# Designing a minibinder against a histidine triad protein

The surface covered here belongs to a histidine triad (HIT) protein. It takes in a short helix and several neighbouring loops, with greasy side chains lying among charged ones. The binder is a 67-residue miniprotein that meets it with strands and a loop at its N-terminus. All structures and binding effects below are computed, and none has been measured.

Target sequence: MTSKSAPSSDCLFCRIVRGEIPSTPLGQSDDTLIIQDIAPQAPFHALVIPRRHAADIGEFMKGETAPSELSDLFSTALALVEDRGIDRKGYRLVVNTGRDGGQTVGHLHFHLLAGRPMGWPPG

Starting binder: ENPYRNVTADYDEDKDSFTLYDADTDEYVETVKGKNMIIYPIHPGVYLAEVTLENGKKEYYVMRLRQ

This is the structural model for those sequences.
């Protein structure tokens, strides 16, 4: 199923970014919102969400502002891990793309996982 | 802090309704018609449910189906 040019009214993360659906903010910037995952899979589990809607990383990179937005996204996430003292022990940042990648929400987001050893392989 | 209440749900296909129970206590919470819910899959087997009440207020649940 393809989400076309009207996903923001139906998109969970767009509605969260707009403040229509409540969330637990952990950090943010002009271009990035970081919220707690409501079904955490690690002692620390955040979702790092660009405010601009794109279905996935491939679509997001087609936007002219993507380089600055991604820099902002990673800077915002790194500030959070430093503030929480997570950077000393390590963390995993994951982006899931498509069905085989395990993407369930059609708005680009990264999972930030920490607080336990991360297994290998990843899947 | 999670702002959403965790529930499990039984779906009644004939009535198109969900009966919600508190995930920790198993106490009955409410029964909601499917037409009054917006359901977002977020992880395998885990959903965010937005329920619109008769007065227009919205409630939010982290929902897992009972089987």

Each mutant is compared with the parent sequence, meaning the best design so far. Changes are always in the binder.

## 1. P3->A and E50->M

What happens with P3->A in the N-terminal loop and E50->M in strand 5? Predicted affinity falls. A3 gives up proline's packing against target P22, and M50 only grazes target R15, where glutamate forms a salt bridge. Binder Y40 and P44 gain contacts with target I21 and T104, respectively, but apparently too little to compensate. Either change could be responsible.

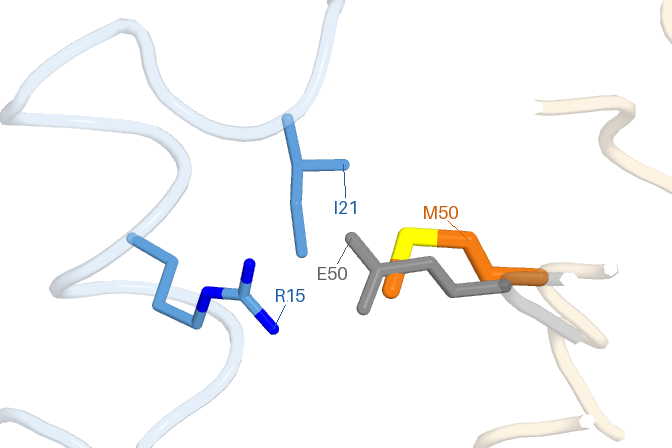
E50->M beside target R15 and I21, with the old side chain gray, the new one orange and target residues blue. In every panel, a dashed line is a polar contact in that particular model; only those that persist from model to model count as bonds in the text.

## 2. P3->V and Y40->I

How does P3->V fare with Y40->I in strand 4? The mutant comes out far behind in the prediction, with no reliable placement on the target. In the parent sequence, P3 touches target P22, while Y40 rests on target L12 and hydrogen-bonds to R15. This pair cannot tell us which loss matters.

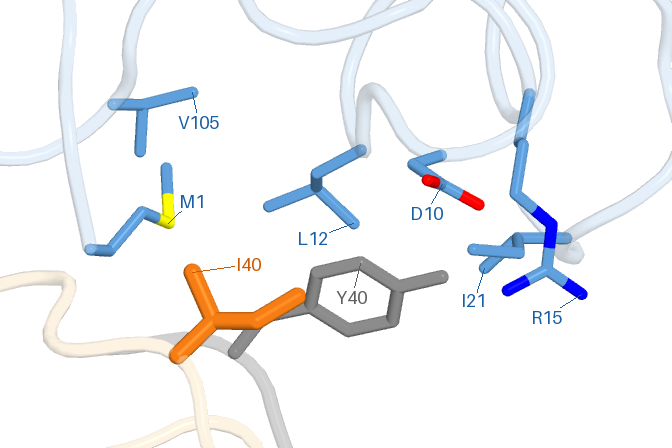
Y40->I with target M1, D10, L12, R15, I21 and V105.

## 3. Y40->I

And Y40->I alone? Predicted affinity drops sharply, and the binding position is again uncertain. This change is thus enough to do the damage. Isoleucine has neither tyrosine's broad ring to cover target L12 nor its hydroxyl to reach R15, a likely explanation.

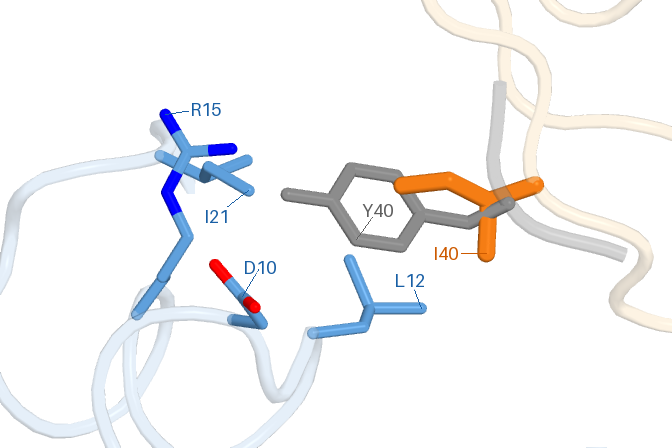
Y40->I with target D10, L12, R15 and I21.

## 4. P3->I and L48->W

What about P3->I together with L48->W in strand 5? This mutant finishes far behind in the prediction and has no trustworthy docked arrangement. L48 normally fits against target L12 and I38, where tryptophan may be too bulky. However, proline's contact with target P22 is also at stake.

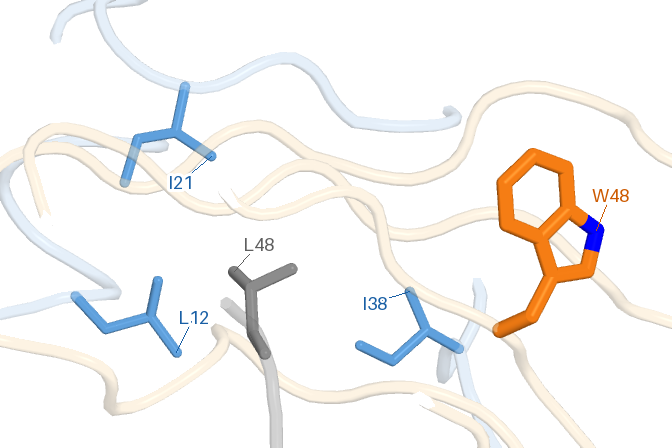
L48->W near target L12, I21 and I38, with the mutant laid onto the earlier design's pose.

## 5. E1->A

Does E1->A, at the very start of the chain, make a difference? Predicted affinity is essentially unchanged. The hydrogen bond to target T24 uses the binder's backbone, so alanine keeps it, and the glutamate side chain seems dispensable. Binder Y40 also picks up target I21. The parent sequence stays.

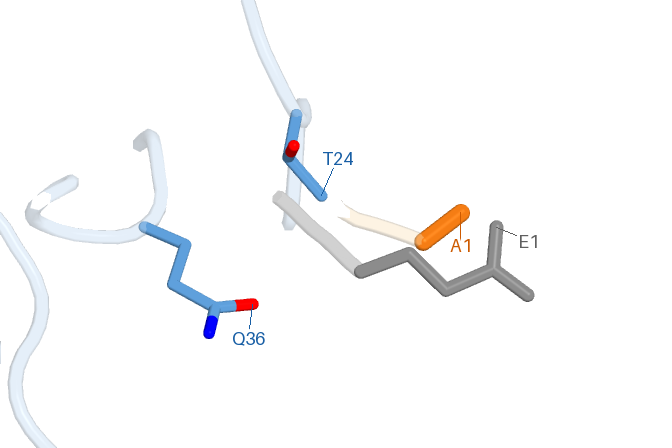
E1->A beside target T24 and Q36.

## 6. E1->L and V62->H

Where do E1->L and V62->H, in strand 6, leave the design? Behind, in the prediction. L1 loses the backbone bond to target T24. H62 still touches target I38, though a polar ring may suit that greasy neighbour less well than valine does. The two effects cannot be separated.

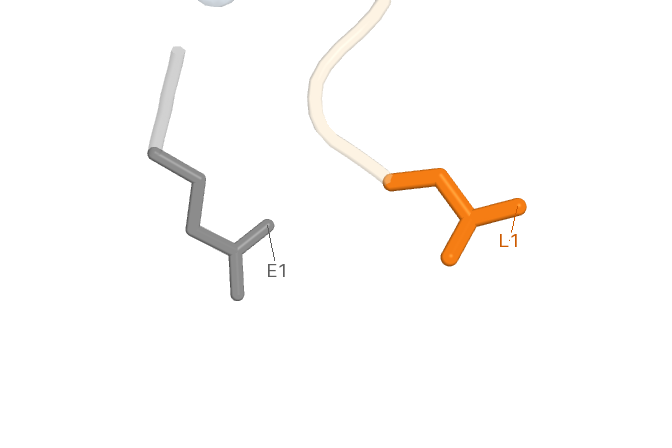
E1->L, with the old binder laid onto the new pose and no target residue close enough to draw.

## 7. P3->V and Y40->E

What follows from P3->V with Y40->E? Predicted affinity falls steeply, and no convincing complex emerges. Glutamate could in principle pair with target R15, but it replaces the ring on L12 with a charge. That fits a need for the ring, although P3->V clouds the inference.

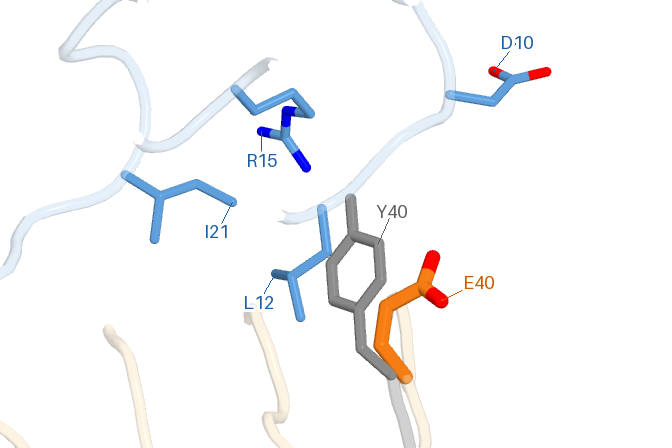
Y40->E with target D10, L12, R15 and I21.

## 8. Y40->L

How does Y40->L do by itself? It comes out far behind in the prediction. Leucine still contacts target L12 but cannot hydrogen-bond to R15, and binder L48 shifts from target L12 to I21. Greasiness alone seems insufficient at position 40.

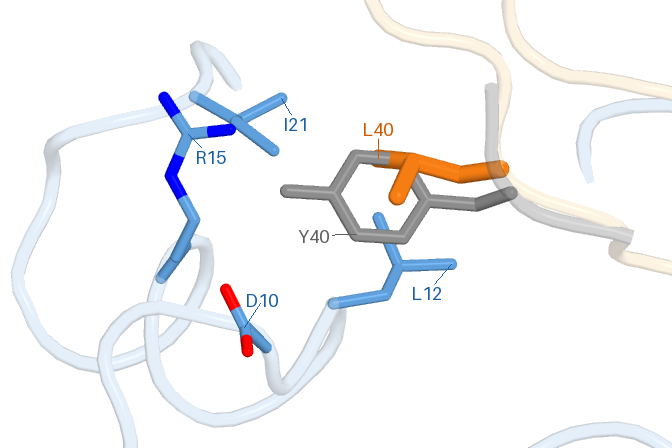
Y40->L with target D10, L12, R15 and I21.

## 9. Y60->A

What does Y60->A do in strand 6? It brings a large fall in predicted affinity. Tyrosine lies against target I21 and P22 and hydrogen-bonds to the backbone of E20, whereas alanine holds no lasting contact. Binder N2 gains a backbone bond to target Q36, but binder K58 now sits near target R15, a probably repulsive pairing of positive charges.

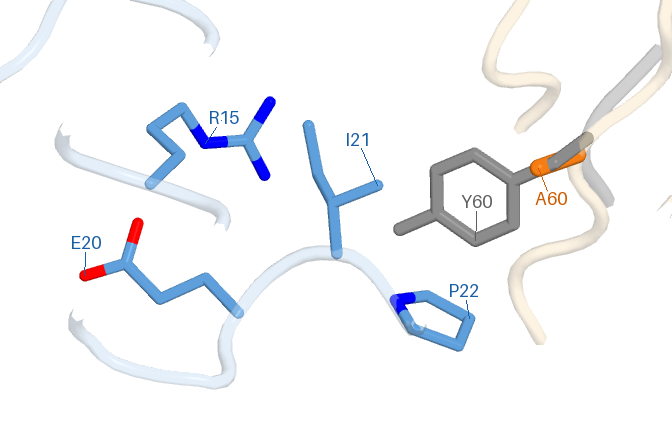
Y60->A with target R15, E20, I21 and P22.

## 10. Y60->L and V62->G

Suppose strand 6 takes both Y60->L and V62->G: what then? Predicted affinity falls. L60 keeps the packing on target I21 and P22 but loses the bond to E20. G62 hardly reaches target I38, which binder V46 now touches. Binder Y4 leaves target P22, and binder N2 bonds to target Q36. The retained packing may explain why the loss is milder than with alanine, but neither change is isolated.

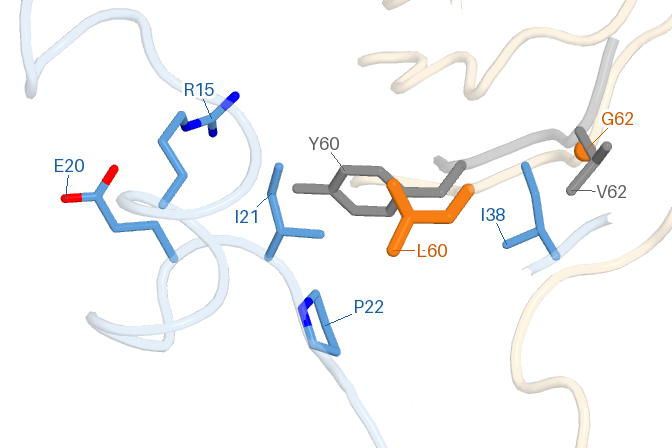
Y60->L and V62->G with target R15, E20, I21, P22 and I38.

## 11. H43->K

What is the effect of H43->K in strand 4? The prediction puts it about level with the parent sequence, which is kept. Lysine still touches target A39 but loses histidine's packing and hydrogen bond with D37. The contacts do not show why this costs so little.

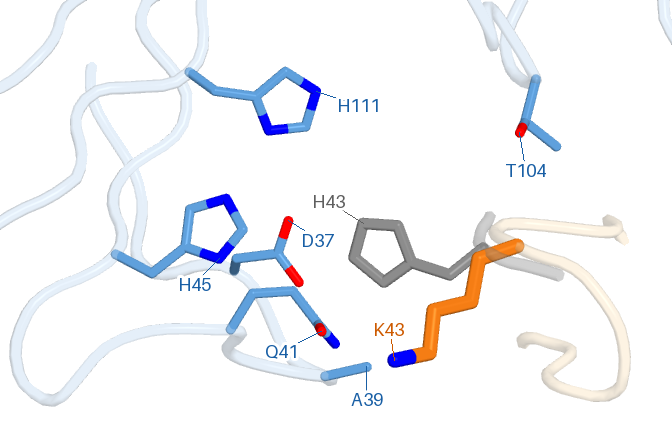
H43->K with target D37, A39, Q41, H45, T104 and H111.

## 12. L48->I

Does L48->I, a swap between isomers, matter? Predicted affinity rises, and this mutant becomes the parent sequence. I48 contacts the same target residues, L12 and I38, while binder Y40 adds I21. That addition also appears with E1->A, without benefit, so it is an incomplete explanation. Isoleucine branches close to the backbone, which suits strands and may improve the fit.

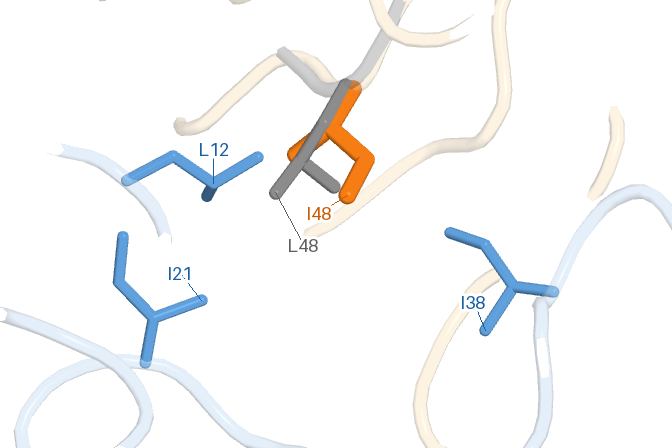
L48->I with target L12, I21 and I38.

## 13. Y60->I

With I48 in place, how does Y60->I perform? The prediction leaves it far behind. I60 retains target I21 but loses P22 and the bond to E20. Binder P3 also leaves target P22, and binder Y40 leaves target I21, suggesting that the shorter side chain unsettles its neighbours.

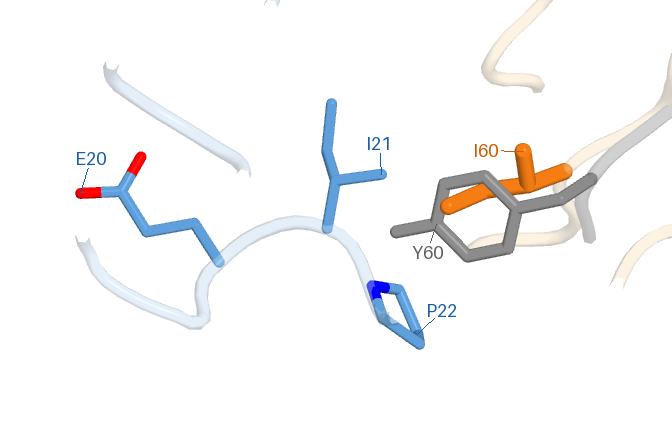
Y60->I with target E20, I21 and P22.

## 14. Y4->H and Y60->F

What comes of Y4->H in the N-terminal loop plus Y60->F? Predicted affinity falls a long way. H4 preserves the packing on target P22 and I38 and the bond to the P22 backbone, and binder P3 gains target S23. F60 still covers target I21 and P22 but cannot bond to E20. That bond is missing in every position 60 mutant, making it a suspect, though the more polar H4 may contribute.

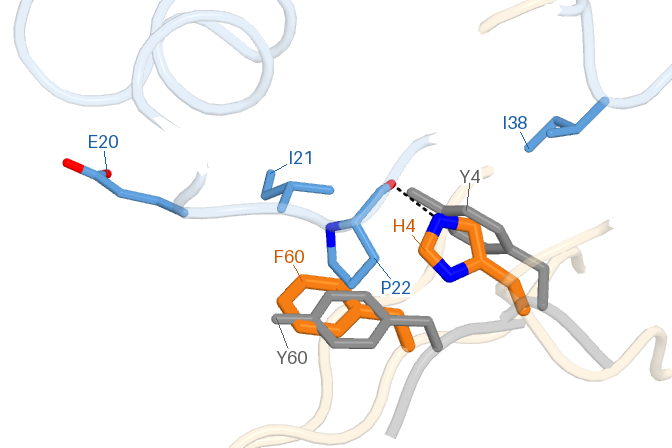
Y4->H and Y60->F with target E20, I21, P22 and I38.

## 15. Y40->F and I48->L

How do Y40->F and I48->L fare together? The mutant comes out behind in the prediction. F40 keeps target L12 and I21 but loses the bond to R15, while L48 merely brushes target L12 and I21 and leaves I38. Undoing the earlier gain at position 48 could explain the decline, so the hydroxyl's worth remains unclear. The loss is smaller than with non-aromatic residues at 40, suggesting that the ring matters.

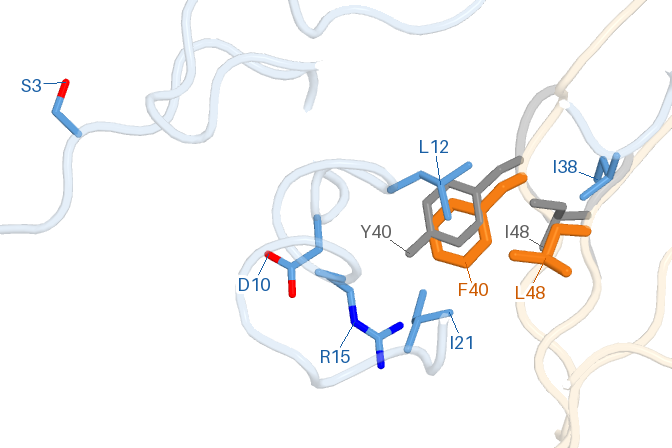
Y40->F and I48->L with target S3, D10, L12, R15, I21 and I38.

## 16. Y4->F and I42->Y

And Y4->F combined with I42->Y in strand 4? Predicted affinity rises, and both changes enter the parent sequence. F4 stays on target P22 and I38 but gives up the backbone bond to P22. I42 packs only against target I38, whereas Y42 also reaches L12, F13, D37, A39 and L47. It hydrogen-bonds to D37 and the I38 backbone and keeps its own backbone bond to target T104, which binder P44 now touches too. Filling this mixed greasy and polar pocket plausibly drives the gain, but neither change is tested alone.

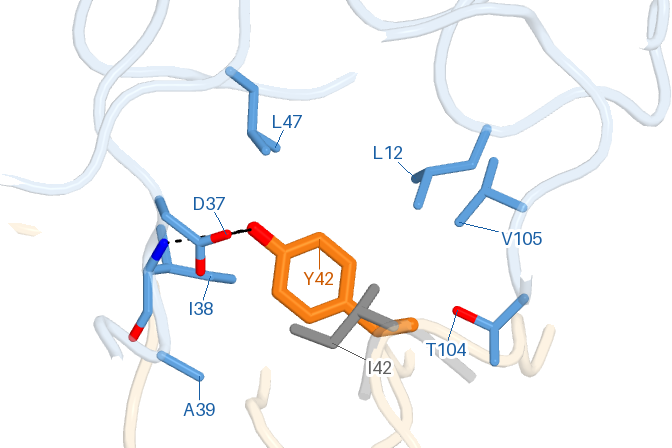
I42->Y with target L12, D37, I38, A39, L47, T104 and V105.

## 17. Y42->K and I48->T

What results from Y42->K with I48->T? Predicted affinity plunges, and the binder finds no dependable position. Lysine might pair with target D37, but it would bring a charge among L12, F13 and L47. Threonine offers target L12 and I38 a smaller, more polar surface. Either could be at fault.

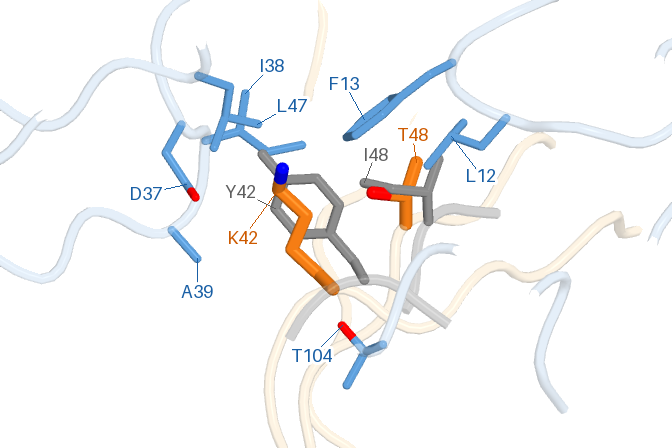
Y42->K and I48->T with target L12, F13, D37, I38, A39, L47 and T104.

## What this target wants

The best design is the mutant from trial 16, carrying Y4->F, I42->Y and L48->I. It comes out far ahead of the start in the prediction, with a confidently modelled interface.

Final binder: ENPFRNVTADYDEDKDSFTLYDADTDEYVETVKGKNMIIYPYHPGVYIAEVTLENGKKEYYVMRLRQ

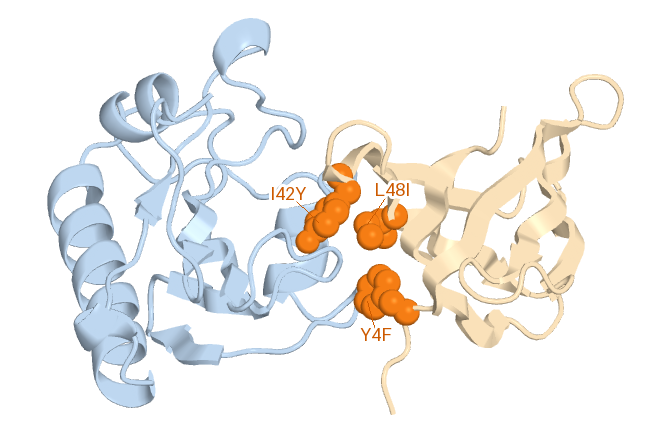
The final complex, with the target pale blue, the binder pale orange and side chains that differ from the start as orange spheres.

The predictions favor binder tyrosines that combine packing with hydrogen bonding: Y40 against target L12, I21 and R15, Y60 against target E20, I21 and P22, and Y42 in the pocket around target D37 and I38. The evidence is firmest at 40 and 60, since Y42 arrives with a partner change.

Around these, they favor isoleucine at binder position 48 and retain nonpolar P3, F4 and V62 against target P22 or I38, with acidic E50 facing target R15. Alanine at 1 and lysine at 43 are tolerated. The predictions argue against replacing Y40 or Y60 with aliphatic side chains and, less directly, against a charge at 40 or 42 or a very bulky or polar residue at 48.